# Side Chains at the Interface of a Minibinder and MntR

The target is the bacterial transcriptional regulator MntR.

Target sequence: MRVEPPGKPSKADLSAEGEALSASLEDYLEAILQLERTSRVARVSEIAEYLSVSRPSVTGALKNLAGRGLVSHAPYGHVILTAEGNGIALEVERRHLAIRDFLTGVLAIPVEKAEVTACRLEHVLDPDVLAHFVSYAERVQGRTRGAGRGLEEEA

Starting binder sequence: DLEALFESDSAEAFDTLPNELFDRAQQPGERAATEELARRILRKAGRRAREEKTEQARGRFVLLRFLYEQWFEA

The predicted pose of the binder on its target:
Amino acid sequence: MRVEPPGKPSKADLSAEGEALSASLEDYLEAILQLERTSRVARVSEIAEYLSVSRPSVTGALKNLAGRGLVSHAPYGHVILTAEGNGIALEVERRHLAIRDFLTGVLAIPVEKAEVTACRLEHVLDPDVLAHFVSYAERVQGRTRGAGRGLEEEA
Amino acid sequence: DLEALFESDSAEAFDTLPNELFDRAQQPGERAATEELARRILRKAGRRAREEKTEQARGRFVLLRFLYEQWFEA
């Protein structure tokens, strides 16, 4: 039997001008943010390595993000985040760290697996469910680092 | 196997469960059996969370509940 990759963006996912940002495109914004912070230039090859994806996929994603005004091209083949792109990248980073730190700090999952699992959760959970989970993870993370108690507070 | 892994109540066992449940749910013909297994594990995790009252036990239950809802509740 052949496995067909789910590859096509749905027009329903892009309803009303495609302003919805997919989890895959969010990963690209976060990758560019992290590369910029490590004193590296965000080029197609470096983004591809960071995300373990093909260079053509990176080029297509950057074209999409540039069309949305979230990245811009700079000389010598690198990209930079626009102000709007940077704001989204920071929010994606906050979400990823909240999930990862929950996995490592509360569930005691090794950090290497926690990175992979956090990324997978960001992709498989619907946005509303993901937002609720992130809120929970952030609250627990605050307690785990501060008091370390297991008492249920919310109802 | 996965149920026995859950019963061992080890941190290493639990870092495997979410990924294994996900992977099994994607295999052809395994969805209904995986849902039944996940439901049993979720029920045990909920009971454990109430009995132990630790953030770890609660966190395990919450994660499994979100995964169950996402993957098996249509």

Every structure and change in binding described here is a computational prediction rather than an experimental observation.

## Helix 4 and its flanking loops

What happens when Arg58Tyr puts an aromatic ring on the binder's helix 4?

Prediction: The variant is a poorer predicted binder than the starting design, which remains the incumbent, the best design so far. Arg58 only grazes the target's Tyr136 and Glu154, and with tyrosine there the binder cannot be placed reliably. Such light contacts do not explain the loss.

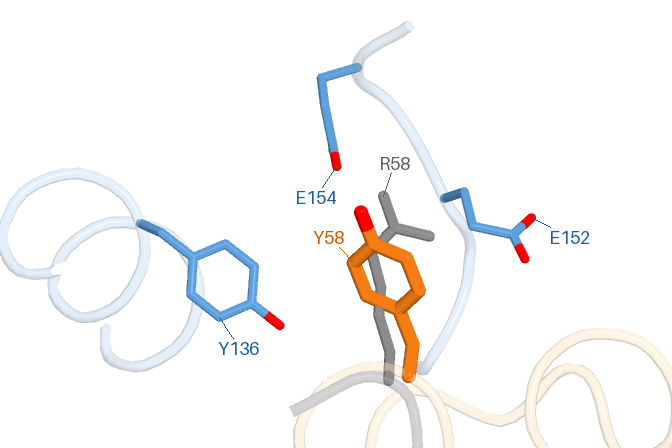
Arg58Tyr is laid onto the incumbent's pose, with the old side chain in gray, the new one in orange, and target residues Tyr136, Glu152 and Glu154 in blue. In every panel, a dashed line is a polar contact in that particular model; the text follows the consensus of the predictions, so the two can differ.

How does Gln70Trp fare, farther along the same helix?

Prediction: It is expected to diminish binding. Gln70 rests against the target's Val124, Leu125 and Asp126, and hydrogen bonds to both the backbone and the side chain of Asp126. The variant's position is uncertain, perhaps because a bulky indole cannot reproduce the bonding of an amide, which both donates and accepts hydrogen bonds.

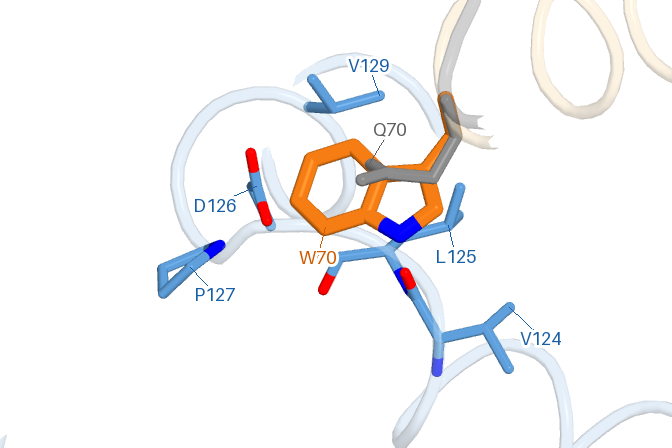
Gln70Trp is overlaid on the incumbent's pose near target Val124, Leu125 and Asp126.

What follows from Lys53Gly, in the binder loop before helix 4?

Prediction: The variant is expected to be a weaker binder. Lys53 merely brushes the target's Leu151 and Glu152, while the glycine version finds no dependable pose. Glycine may loosen the loop, but the contacts themselves offer little explanation.

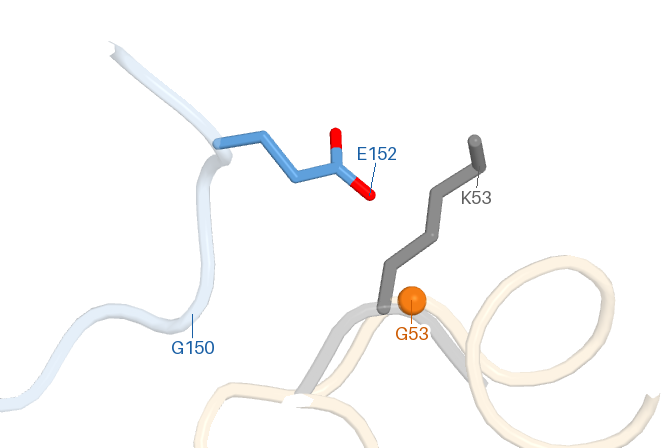
Lys53Gly is shown on the incumbent's pose with target Gly150 and Glu152.

Does it matter if Leu63Met trades one hydrophobic side chain for another?

Prediction: The trade is predicted to diminish binding. Leu63, midway along helix 4, nestles against the target's Leu121 and Phe133, and no convincing complex emerges with methionine. Branched leucine probably fits this nonpolar patch better than a longer, more flexible chain.

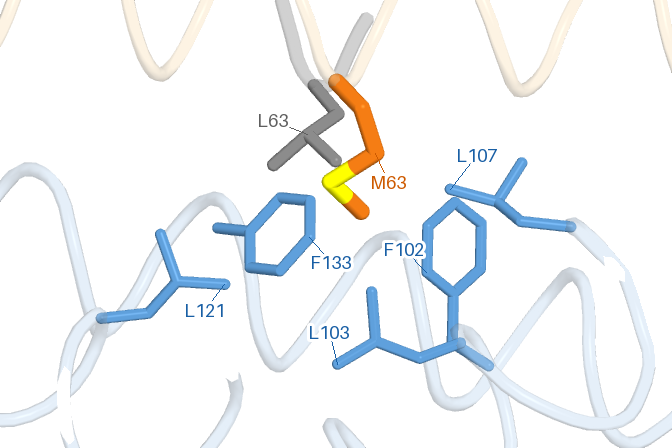
Leu63Met is set on the incumbent's pose among target Phe102, Leu103, Leu107, Leu121 and Phe133.

What does Ala74Lys do at the binder's C-terminus?

Prediction: It gives a better predicted binder, which becomes the incumbent, so Lys74 is carried forward. Neither alanine nor lysine holds a steady contact with the target in this comparison. The binder shifts its pose, but no direct interaction accounts for the gain.

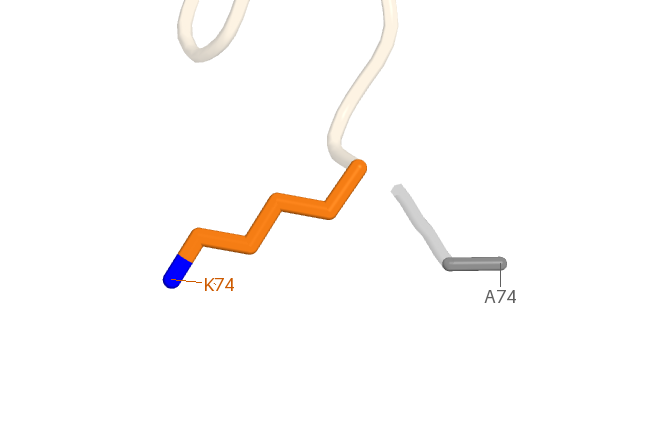
Ala74Lys is shown with the old binder laid onto the new pose and no target residue near enough to draw.

## The inward face of helix 4

What comes of removing an aromatic ring with Phe66Leu?

Prediction: Expected binding is about the same, and the incumbent keeps Phe66. The ring lies against the target's Val129, His132 and Phe133, whereas leucine retains only Phe133. A smaller hydrophobic side chain apparently suffices here.

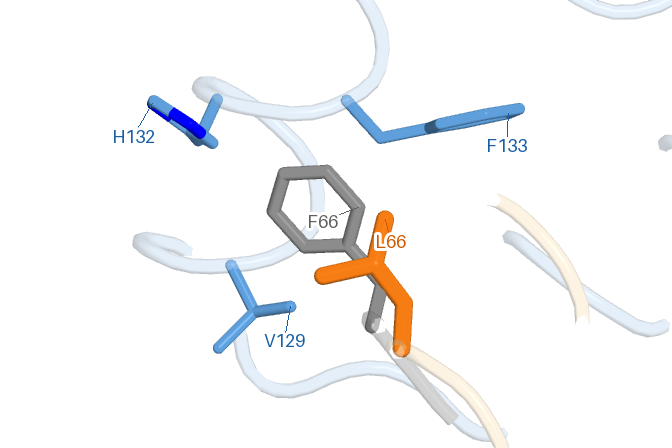
Phe66Leu appears beside target Val129, His132 and Phe133.

How does the binder respond to Glu55Thr, near the start of helix 4?

Prediction: The variant is expected to be a far weaker binder. In the incumbent, Glu55 forms a salt bridge with the target's Arg143 and leans on its Thr144. Threonine is short and neutral, and the variant has no reliable placement, plausibly because that charge pair is gone.

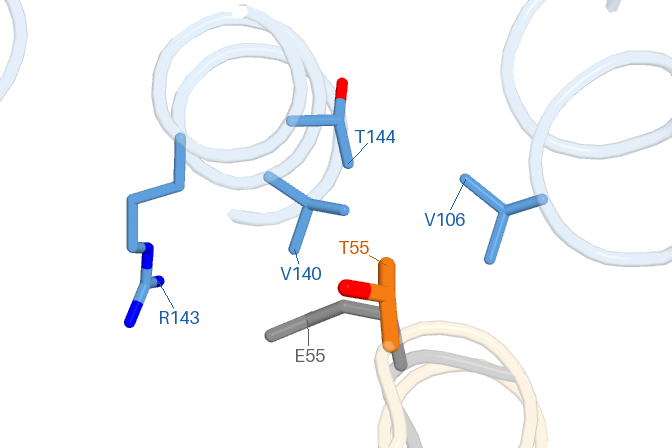
Glu55Thr is drawn with target Val106, Val140, Arg143 and Thr144.

What if Leu67Lys brings a positive charge to this face?

Prediction: The substitution is predicted to diminish binding greatly. Leu67 makes a hydrophobic contact with the target's Leu121, and the lysine variant does not settle into a clear pose. The likely cost is stripping water from a charged group to set it against a nonpolar surface.

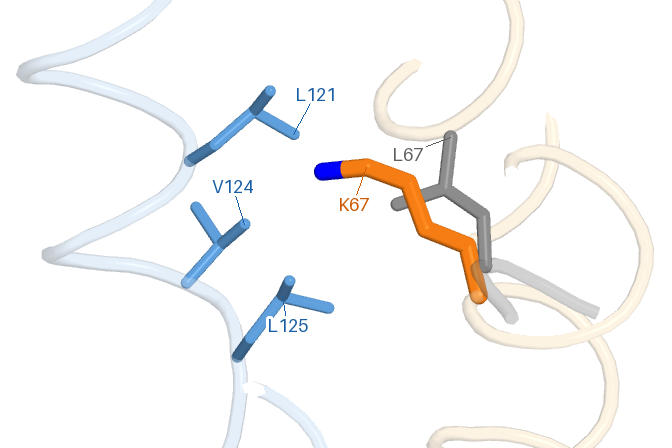
Leu67Lys is laid onto the incumbent's pose beside target Leu121, Val124 and Leu125.

Where does Gln56Val leave the design?

Prediction: It leaves a much poorer predicted binder. Gln56 only skims the target's Val106, Leu107 and Ala108 in this incumbent, yet with valine the complex becomes uncertain. Valine branches close to the backbone, so it may lack the necessary reach and sit less comfortably in the helix.

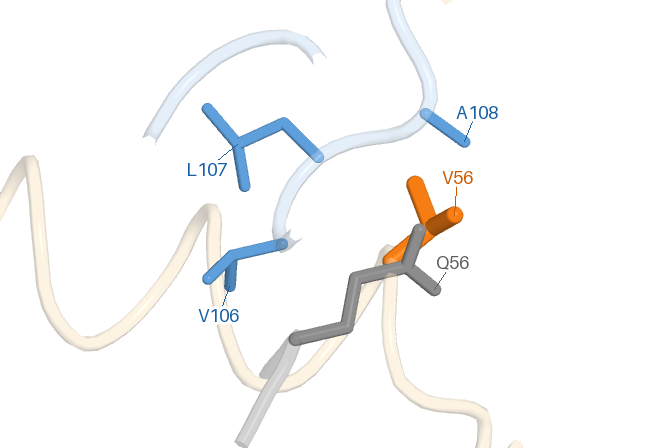
Gln56Val is seen alongside target Val106, Leu107 and Ala108.

How does Leu63Met behave now that the binder carries Lys74?

Prediction: The variant is expected to be a far weaker binder than the incumbent. Leu63 still meets the target's Leu121 and Phe133, and methionine again leaves the pose in doubt. A loss in both backgrounds suggests that shape matters here as well as hydrophobicity.

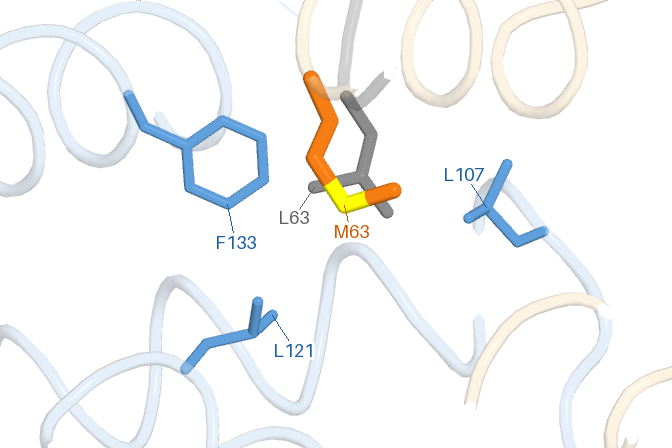
Leu63Met is overlaid on the incumbent's pose with target Leu107, Leu121 and Phe133.

What is the effect of Phe66Arg, which replaces a ring with a long, charged side chain?

Prediction: It is predicted to diminish binding sharply. Phenylalanine's packing against the target's Val129, His132 and Phe133 gives way to a complex with no trustworthy arrangement. Since leucine is tolerated, charge in a largely nonpolar site is a likelier cause than the missing ring.

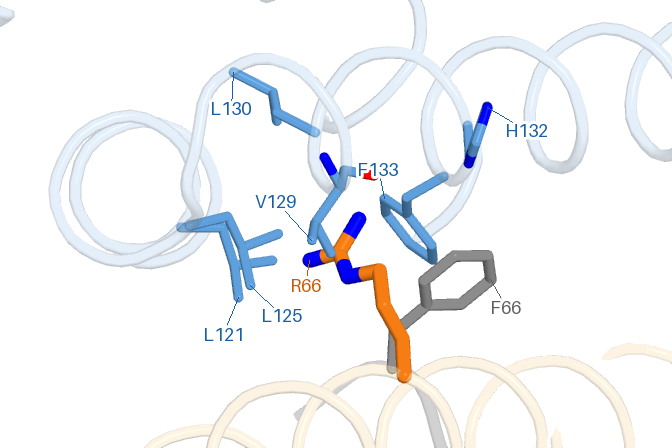
Phe66Arg is placed on the incumbent's pose amid target residues including Val129, His132 and Phe133.

## Helix 2 and the surface around the target's Leu107

What happens on the binder's helix 2 when Asp15Ala removes a negative charge?

Prediction: The substitution is predicted to boost binding, and Ala15 joins Lys74 in the new incumbent. Asp15 forms a salt bridge with the target's Lys113 in the starting design, but has no steady contact once Lys74 is present. Alanine tucks against the target's Ile109 and Lys113.

Elsewhere, binder Ala11 gains contact with target Ala108, while binder Arg58 comes near the like charge of target Arg143. A small, helix-friendly side chain may let helix 2 sit closer, outweighing any repulsion.

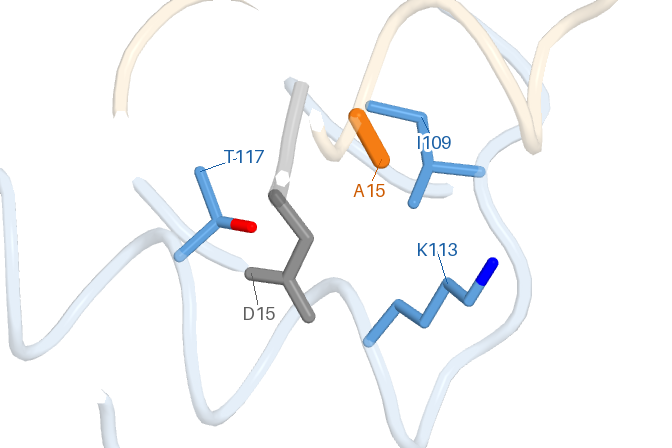
Asp15Ala is shown with target Ile109, Lys113 and Thr117, the old binder laid onto the new pose.

Next door, what does the added hydroxyl of Phe14Tyr do?

Prediction: It makes a poorer predicted binder. Phe14 presses against the target's Leu107, whereas tyrosine loses that contact and only brushes the target's Ile109. The polar hydroxyl may be hard to accommodate on this hydrophobic surface, displacing the ring.

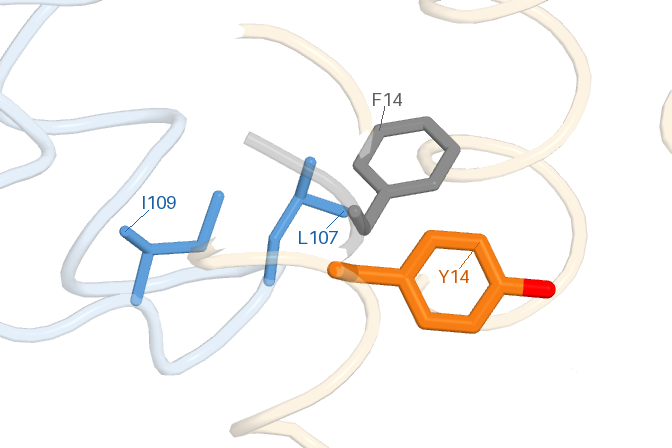
Phe14Tyr appears with target Leu107 and Ile109.

How does Gln56Met fare, facing the same patch from helix 4?

Prediction: Predicted binding is essentially unchanged, so Gln56 stays. Glutamine lies against the target's Leu107 in this incumbent, and methionine does likewise. Together with the valine result, this suggests that length and an unbranched stem matter more here than polarity.

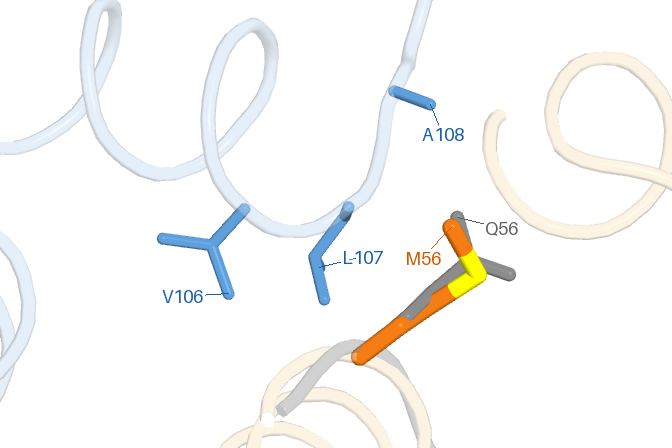
Gln56Met is drawn next to target Val106, Leu107 and Ala108.

What if Gly59Gln adds a side chain one turn along helix 4?

Prediction: The variant is expected to be a much weaker binder. Gly59 lightly touches the target's Phe102, Leu107 and Tyr136, and with glutamine no clear pose is found. Glycine usually destabilizes helices, but here it may allow a close approach that glutamine obstructs.

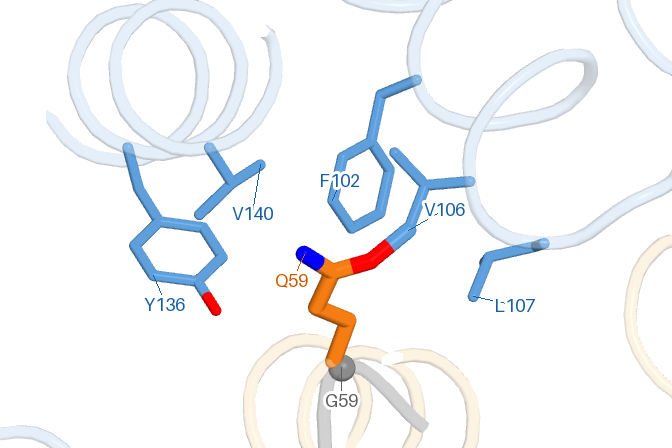
Gly59Gln is shown among target Phe102, Val106, Leu107, Tyr136 and Val140.

## The target surface from Thr117 to Phe133

What results from Gln70Leu, which swaps an amide for a nonpolar group of similar size?

Prediction: The result is a far poorer predicted binder. In the incumbent, Gln70 contacts the target's Leu125 and Asp126 and hydrogen bonds to the latter's backbone and side chain. Leucine's side chain cannot make those bonds, and the variant's placement is unreliable. With tryptophan also losing ground, the amide seems to be what this site favors.

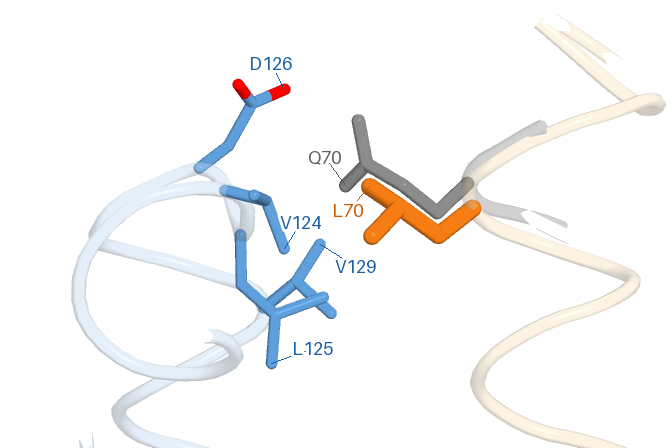
Gln70Leu is seen with target Val124, Leu125, Asp126 and Val129.

How does the larger ring system of Phe66Trp perform?

Prediction: It is predicted to diminish binding greatly. Tryptophan keeps the target's His132 and Phe133 but loses Val129, and binder Arg58 no longer lies close to target Arg143. Neither change explains the drop, since leucine gives up Val129 at no clear cost and separating like charges should help. Tryptophan may simply be too bulky.

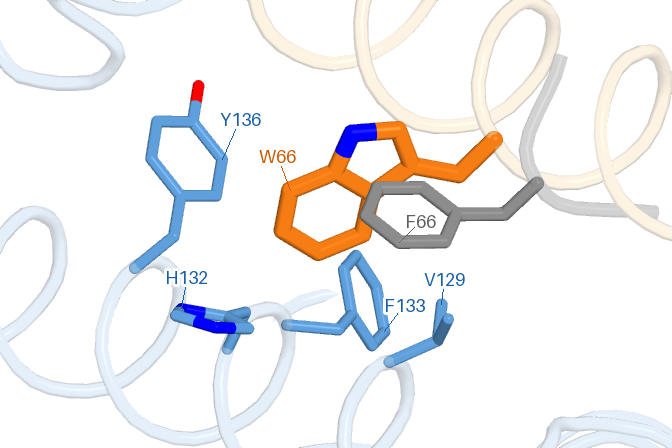
Phe66Trp appears beside target Val129, His132, Phe133 and Tyr136.

Back on helix 2, what does Pro18Ile change?

Prediction: The variant is expected to be a stronger binder and becomes the incumbent, adding Ile18 to Ala15 and Lys74. Pro18 has no lasting target contact, and isoleucine only just reaches the target's Thr117, while binder Thr16 gains a hydrogen bond to target Lys113. Proline lacks the backbone NH used in helical hydrogen bonds, so the benefit may come mostly from a more regular helix.

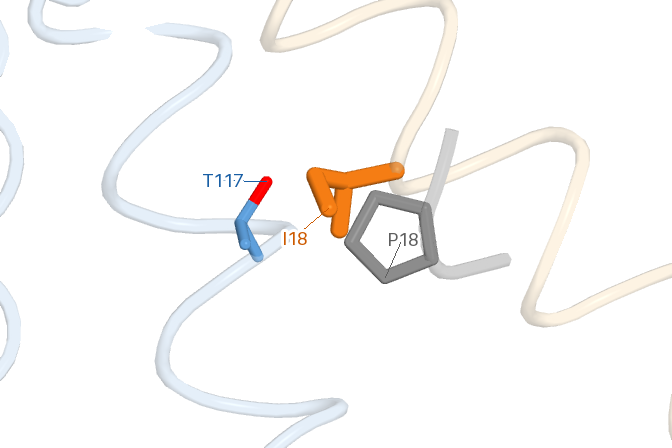
Pro18Ile is drawn with target Thr117.

What does a hydroxyl do on helix 4, in Phe66Tyr?

Prediction: The variant is a comparable predicted binder, and Phe66 is retained. Both rings rest against the target's Val129, His132 and Phe133. This site appears to have room for a hydroxyl, unlike the one around binder position 14.

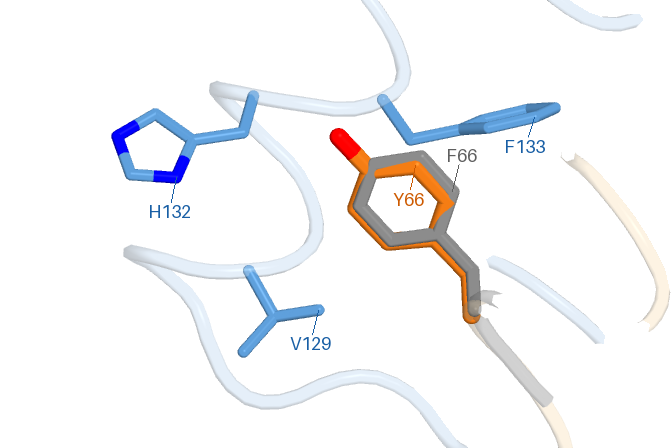
Phe66Tyr is shown alongside target Val129, His132 and Phe133.

## The whole interface

The best design of the series is Asp15Ala/Pro18Ile/Ala74Lys, a far better predicted binder than the start, with a confidently modelled interface.

Final binder sequence: DLEALFESDSAEAFATLINELFDRAQQPGERAATEELARRILRKAGRRAREEKTEQARGRFVLLRFLYEQWFEK

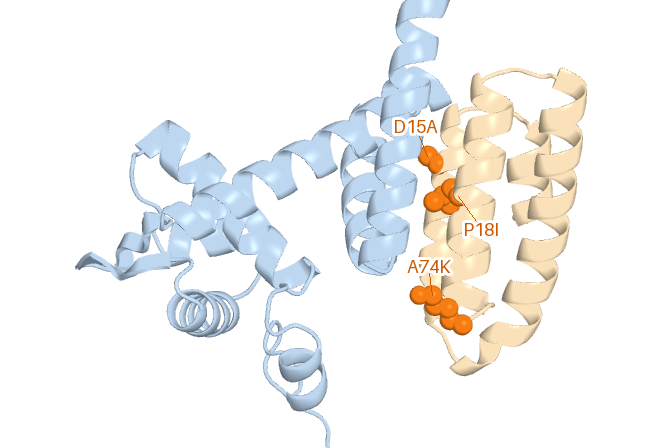
The final complex shows the target in pale blue and the binder in pale orange, with the side chains of Asp15Ala/Pro18Ile/Ala74Lys as orange spheres.

What, then, does MntR want from a binder? The predictions favor a hydrophobic center on helix 4, with leucines at 63 and 67 against the target's Leu121 and an uncharged, moderately sized phenylalanine, tyrosine or leucine at 66 against its Phe133. Polar anchors flank this center: binder Glu55 pairs with target Arg143, and binder Gln70 hydrogen bonds to target Asp126. Glycine suits position 59, while 56 takes a long side chain such as glutamine or methionine.

On helix 2, the predictions favor Phe14 against the target's Leu107, a small alanine at 15, and isoleucine over proline at 18. Lysine is preferred to alanine at 74, and in the final model it forms a salt bridge with target Asp126 that is absent when it first appears. Binder Asn19, Phe22 and Asp23 gather around target Arg120, and binder Val62 and Trp71 meet target Tyr136 and Val124 respectively, though no variant tests these positions.

The predictions disfavor positive charge at binder positions 66 and 67, the bulk of glutamine at 59 or tryptophan at 66, methionine at 63, valine at 56, and giving up either polar anchor. They also count against tyrosine at 14 or 58 and glycine at 53, so even a residue that hardly touches the target is not necessarily free to change.